# Nanobody recognition of a murein L,D-transpeptidase

A tryptophan, set beside a tyrosine on a β-strand, is the landmark of this site on a Propionibacteriaceae murein L,D-transpeptidase. The two rings offer a nanobody a nonpolar surface, flanked by loops with backbone groups available for hydrogen bonding. All structures and binding changes described here are computed, not measured.

Target sequence: MNVMRPGPALMERGSKGDDVKDLQARLKQIAWYSKLIDGVYGDGTVAAVKGFQAKREIPVTGEADQRTLDRLRAMTRKPTTDELNNVKPKAGSSTMSLDDRCLEGRVICISKKQRRLAWVVNGKIQDTMSVRFGSELTPTRNGVFSVYWKSRNHVSKLYDTAMPYALFFSGGQAVHYSADFAARGYNGSSHGCVNVRDKGAVAALFDAVREGDKVVVYAG

Starting nanobody: QVQLVESGGGSVQAGGSLRLSCAASGSIFSILVMGWYRQAPGKQRELVAAIDDGGNTKYADFVKGRFTISRDNAKNTVYLQMNSLKPEDTAVYYCKAYGLPRRGATQVYKYWGQGTQVTVSS

Computed backbone of the complex, before any changes:
Amino acid sequence: MNVMRPGPALMERGSKGDDVKDLQARLKQIAWYSKLIDGVYGDGTVAAVKGFQAKREIPVTGEADQRTLDRLRAMTRKPTTDELNNVKPKAGSSTMSLDDRCLEGRVICISKKQRRLAWVVNGKIQDTMSVRFGSELTPTRNGVFSVYWKSRNHVSKLYDTAMPYALFFSGGQAVHYSADFAARGYNGSSHGCVNVRDKGAVAALFDAVREGDKVVVYAG
Amino acid sequence: QVQLVESGGGSVQAGGSLRLSCAASGSIFSILVMGWYRQAPGKQRELVAAIDDGGNTKYADFVKGRFTISRDNAKNTVYLQMNSLKPEDTAVYYCKAYGLPRRGATQVYKYWGQGTQVTVSS
């Protein structure tokens, strides 16, 4: 039994309007909602709210109470007009060129040439961050993978080092925060993991990503 | 093929203890993560606990302090020590593993066991 009691529903199955569009768009920003923004609180919205509530350890009602909305708004930005109108972002335009495999669904896209990681949802870049890779002796593997394990406060037994916000995708390789990368930049390498130096960015990524989400690591 | 075989389930009174075991057998090079999920009637399957090959653990909030996960890497076996059991812990408990099927493999494969029933009576 959850010790927190749910508050009254401010939005629920059957609700319609601009407030539902805002809710859907915010849930899409953090990858709980994947359907079109239609302003109708249907089965897709119920499922997204339940998933968000479960992950945030608040009562799992599928209804949007004040606690749910406060938590969601703290984790998201006001949706843009483009987001509210289902405008698909242009591929490869701003700070990062995306591989074709990054253009559909929920994807962590990692470019070795650009030394950047993008969190991409339905072809739209949600965030980007600088990354560092393994050396020639312990290279980060290219390919298509899935996040198979998330460990928030991970400690590597092999290297006896902290790996905060670890998102494992291939045979012990993970995306994680690296204090060494934050301190030394590109004057160093990992043992194969994808190092992130912006702790806030990777913390947000960790919270958005689910086990099973696709990871694409590509050369270009 | 890889098989996960659960054991140790059964019936116990509230406040009691059970120890679940899950052994992985078959053709597998490396098991990266092993864990336990449960499914009560009418509910979704949910994580209980998991442990990686380096001993890093994850526990669902509802089991904090009552259950302890451990593993024996040499035997490809994971254990769940379940103490202070409550009627709401009644469920089928499933073993899950993520592993590499062969040396040099880059794709991680997911394996499920058949489940073992745990029943906690008041």

Residues are numbered sequentially along each chain, not by an antibody scheme. At the start, binder L32 in CDR1 and Y98 and V108 in CDR3 rest against target Y148, while binder V33, A50 and K58 gather around target W149. On the flanks, CDR2 reaches target H154, and CDR3 reaches target R141, V144 and S170.

## 1. I51->F/T106->I

The variant I51->F/T106->I is predicted to impair binding. In the starting design, binder I51 in CDR2 only grazes target W149, while T106 in CDR3 lies against target R141 and hydrogen-bonds through its backbone to S170. Both substitutions add nonpolar bulk, but the variant cannot be placed reliably, so its contacts are unknown. The starting design remains the running best.

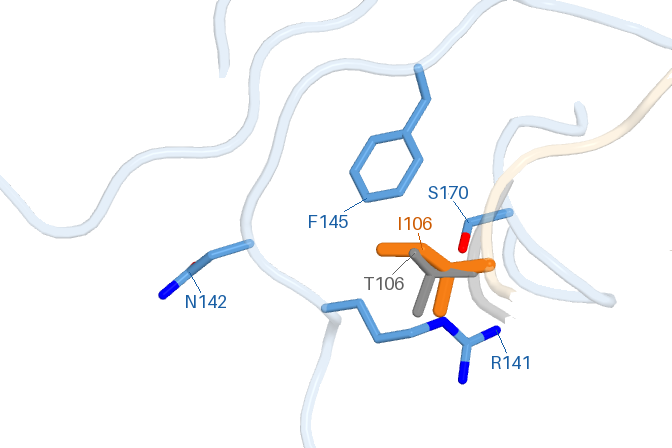
T106->I near target R141, N142, F145 and S170, with the old side chain gray, the new one orange and target residues blue. Throughout, dashed lines are the polar contacts of just the one model drawn; some don't hold up in repeat predictions, and the text doesn't count them.

## 2. L32->M/A50->F

Predicted affinity decreases with L32->M/A50->F. Binder L32 ordinarily meets target Y148, and A50 in CDR2 meets target W149. A phenyl ring may not fit where a methyl group sat, or flexible methionine may pack less well than leucine. No dependable structure distinguishes these possibilities, and the pair is dropped.

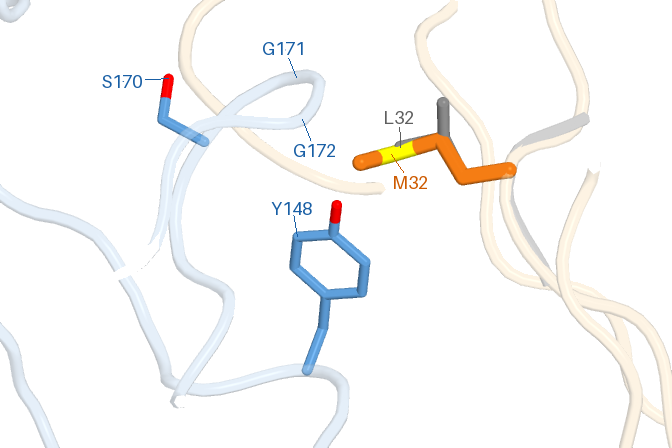
L32->M, laid onto the earlier design's pose, beside target Y148, S170, G171 and G172.

## 3. A105->N/T106->G

With A105->N/T106->G in CDR3, the modelled interaction gets stronger. Binder A105 has no steady partner, whereas N105 lies against target R141 and hydrogen-bonds to the backbone of N142. Binder G106 gives up threonine's contact with R141, keeps the hydrogen bond to target S170 and adds a backbone-to-backbone bond with G171. Glycine plausibly lets the main chain approach more closely, though the substitutions are not tested separately.

Elsewhere, binder D52 gains a hydrogen bond to target W149, and binder Y98 and Q107 settle against target E211 and F145, respectively. Binder N56 loses its hold on target H154 and V155. This variant becomes the running best.

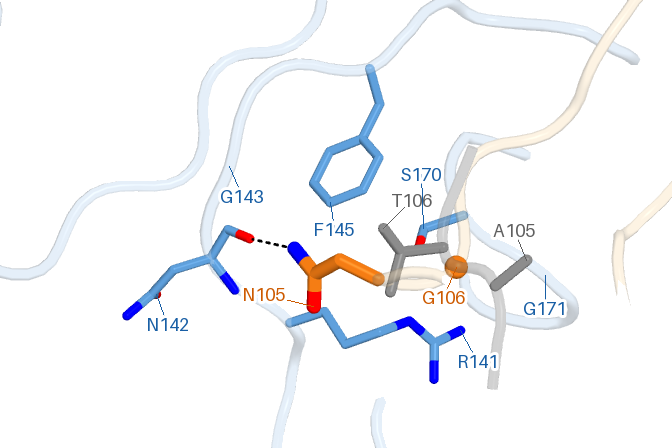
A105->N/T106->G among target R141, N142, F145, S170 and G171.

## 4. L100->I

The single substitution L100->I is expected to reduce affinity sharply. Binder L100 in CDR3 rests on target G171, where the absence of a side chain exposes the backbone. Isoleucine is the same size but branches nearer the main chain, which suggests that shape matters here. The variant has no trustworthy pose to confirm this, and leucine stays.

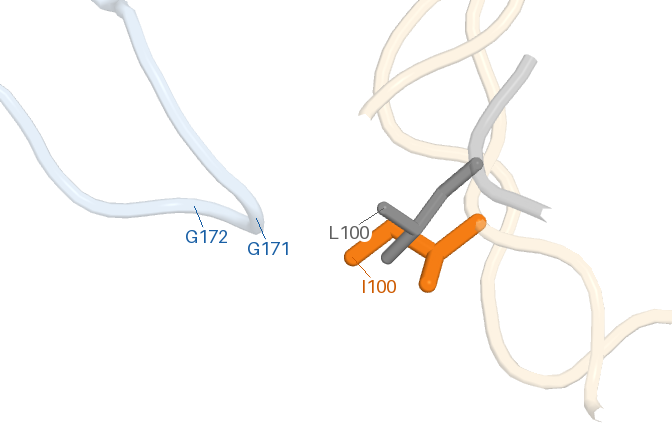
L100->I beside target G171 and G172.

## 5. N56->F/G106->Q

Predicted affinity decreases greatly with N56->F/G106->Q. In the running best, N56 in CDR2 only brushes target W149 and H154, while G106 bonds through its backbone to target S170 and G171. Glutamine might crowd that close approach, although phenylalanine could also be responsible. The binding geometry is unresolved, and neither substitution is kept.

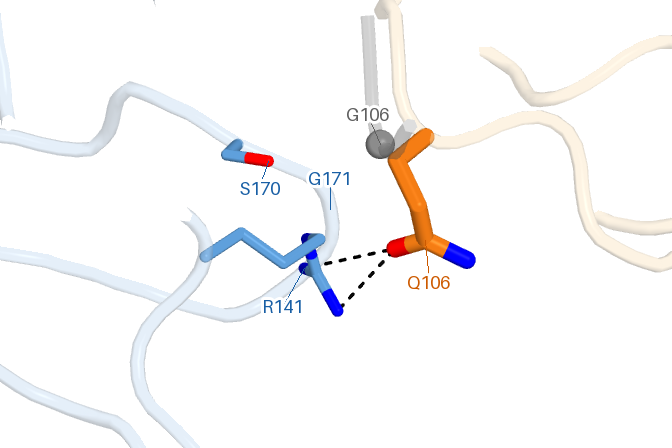
G106->Q near target R141, S170 and G171.

## 6. I51->G/G106->K

The combination I51->G/G106->K is predicted to impair binding severely. Binder I51 hardly meets target W149, but removing its side chain could loosen the support for CDR2. Lysine, meanwhile, would bring bulk and positive charge near target R141. Without a reliable pose, both explanations remain inferences. The running best is unchanged.

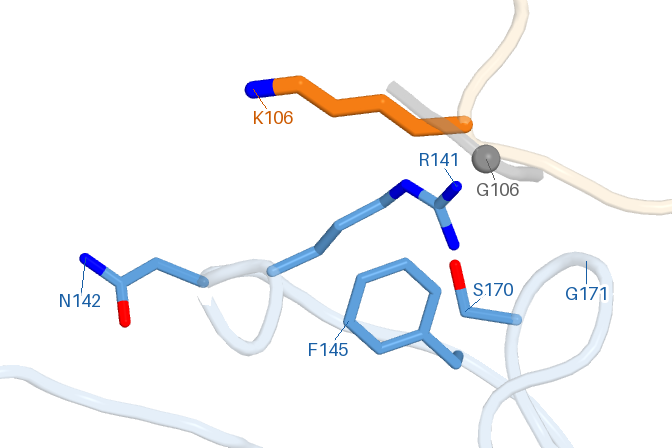
G106->K with target R141, N142, F145, S170 and G171.

## 7. V33->I/Y98->L

The modelled interaction gets weaker with V33->I/Y98->L. In CDR1, I33 touches target Y148 and W149 just as valine does. In CDR3, Y98 lies against target Y148 and E211 and hydrogen-bonds to the latter, whereas L98 merely skims Y148.

Binder D52 also loses its hydrogen bond and packing with target W149, the salt bridge to E211 passes from binder K96 to K58, and binder N56 regains target H154 and V155. Poorer contact with the aromatic pair may outweigh the gains, but either substitution could be the cause. Both are discarded.

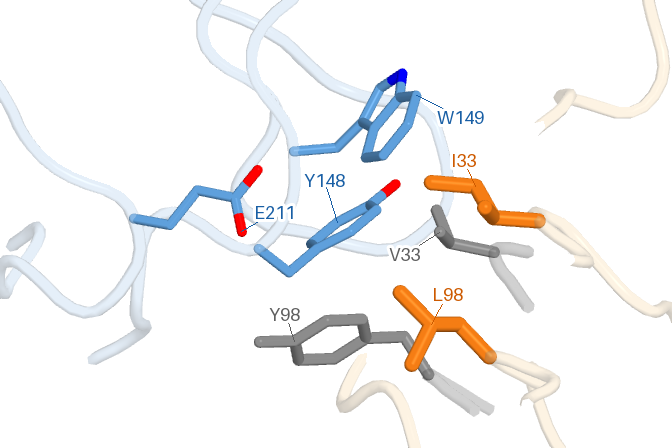
V33->I/Y98->L beside target Y148, W149 and E211.

## 8. S30->R/G54->D

The variant S30->R/G54->D is expected to enhance affinity. Position 30 in CDR1 makes no steady contact as either serine or arginine. In CDR2, G54 scarcely reaches target K157, but D54 fits against target S156 and K157 and hydrogen-bonds to H154 and the K157 backbone. A short carboxylate suits this loop, with its hydrogen-bond donors and nearby positive charge.

Binder D52 and N56 also gain hydrogen bonds to H154, while binder Y98 lets go of target E211. The contacts point to D54, although a contribution from R30 cannot be excluded. Both pass into the new running best.

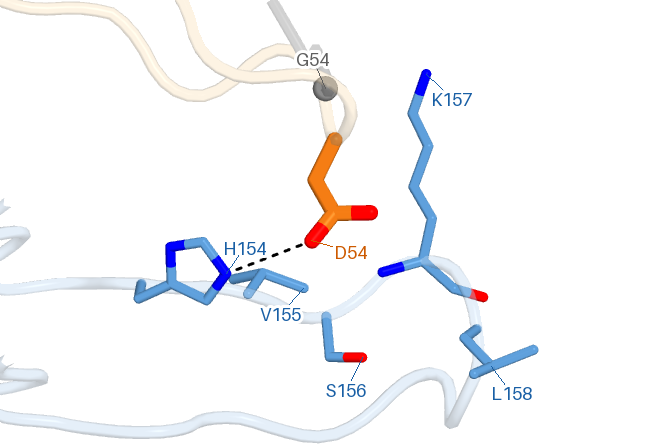
G54->D alongside target H154, V155, S156, K157 and L158.

## 9. L32->I/Q107->T

With L32->I/Q107->T, predicted affinity decreases steeply. Binder L32 spans target Y148 and G171, while Q107 in CDR3 lies on target F145 and hydrogen-bonds to the V144 backbone. Threonine may be too short for that bond, and isoleucine's branching may fit poorly. No convincing complex emerges, and the pair is set aside.

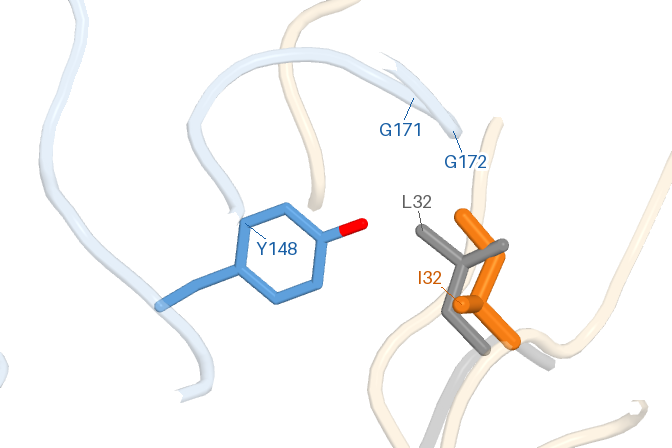
L32->I near target Y148, G171 and G172.

## 10. V33->F/Q107->D

The modelled interaction gets much weaker with V33->F/Q107->D. Binder V33 sits against both target Y148 and W149, where phenylalanine may be too large. Aspartate at binder position 107 lacks both the reach and the donor group that glutamine offers the target backbone. The variant's placement is too uncertain to test either idea, and the running best stands.

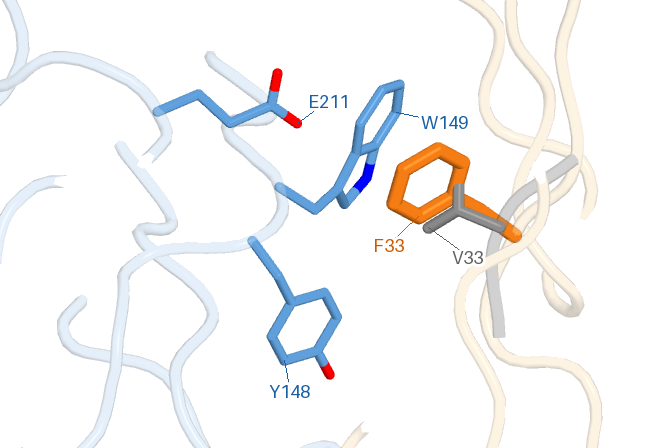
V33->F beside target Y148, W149 and E211.

## 11. L32->G

On its own, L32->G is predicted to impair binding greatly. Leucine's contacts with target Y148 and G171 vanish, and glycine finds no steady partner. The losses spread: binder V33 leaves Y148, binder D52 no longer lies against target W149, and binder K58 loses its hydrogen bond to the target K150 backbone. L32 thus appears to help seat its neighbours, and it is retained.

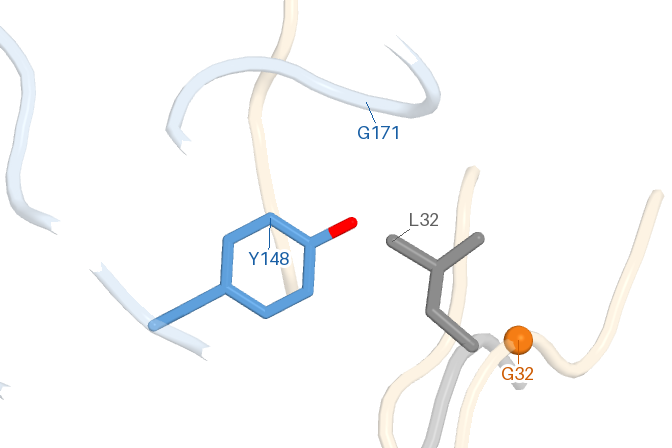
L32->G with target Y148 and G171.

## 12. L32->Y/G106->R

The pair L32->Y/G106->R is expected to reduce affinity markedly. Binder L32 and G106 both contact target G171, so larger side chains could crowd the same loop, and arginine might also repel target R141. The variant yields no dependable pose and is not carried forward.

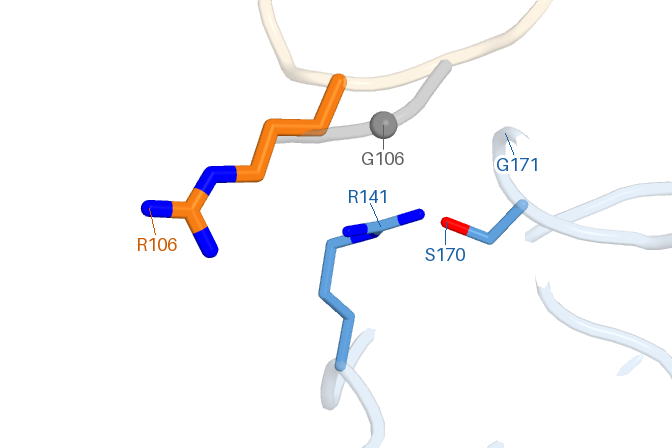
G106->R near target R141, S170 and G171.

## 13. Y98->V

Predicted affinity increases with Y98->V. Valine preserves this CDR3 position's contact with target Y148, and tyrosine's bond to target E211 is already absent from the running best. Binder L32 loses contact with target G171, and binder G106 loses its bond to target S170, so the contacts do not explain the gain. Valine holds Y148 where leucine in variant 7 hardly does, but that comparison involves other sequence differences. V98 joins the running best.

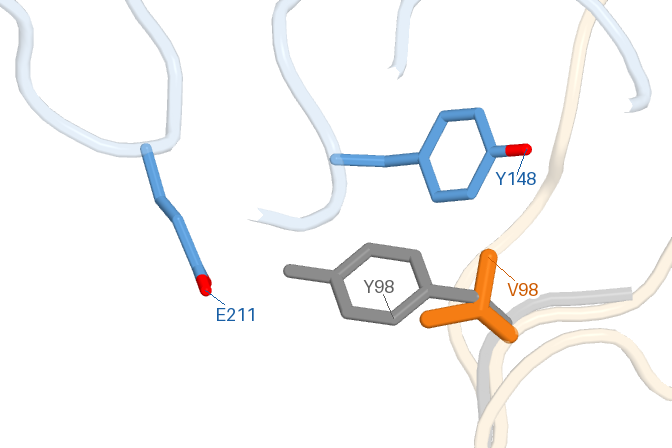
Y98->V beside target Y148 and E211.

## 14. D52->F/D54->E

With D52->F/D54->E in CDR2, the modelled interaction gets far weaker. Binder D52 hydrogen-bonds to target W149 and H154, and binder D54 to target H154 and the K157 backbone. Phenylalanine's side chain cannot form such bonds, and glutamate keeps the charge but may overreach. No reliable pose shows which matters more, and both aspartates stay.

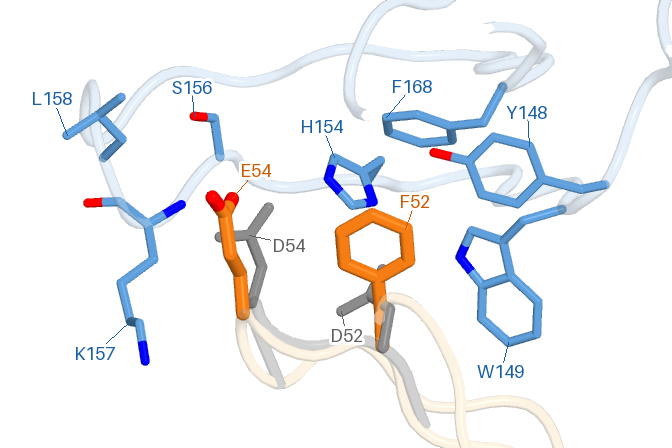
D52->F/D54->E, laid onto the earlier design's pose, near target W149, H154, S156 and K157.

## The resulting design

Variant 13 is the best overall, carrying S30->R/G54->D/Y98->V/A105->N/T106->G. Together these substitutions are predicted to improve binding greatly over the start, with moderate confidence in the modelled interface.

Final nanobody: QVQLVESGGGSVQAGGSLRLSCAASGSIFRILVMGWYRQAPGKQRELVAAIDDDGNTKYADFVKGRFTISRDNAKNTVYLQMNSLKPEDTAVYYCKAVGLPRRGNGQVYKYWGQGTQVTVSS

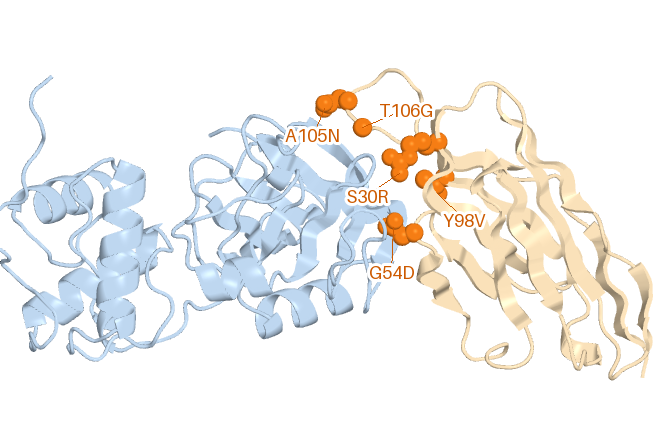
The final complex, with the target pale blue, the binder pale orange and side chains that differ from the start as orange spheres.

## What this target wants from a binder

Around target Y148 and W149, the predictions favor modest aliphatic side chains: binder L32, V33, A50, V98 and V108. Binder K58 borders this patch, lying along W149 and forming a salt bridge with target E211.

On one flank, they favor short polar side chains, with binder D52, D54 and N56 hydrogen-bonding to target H154 and its neighbours. On the other, they favor amides at binder positions 105 and 107 to reach the target backbone, with glycine at 106 and leucine at 100 against target G171.

The clearest changes to avoid are removing the binder's L32 side chain and shifting the branch of L100. Evidence from paired substitutions also argues, less directly, against aromatic residues at binder positions 32, 33, 50 and 52, bulky residues at 106, and shorter ones at 107.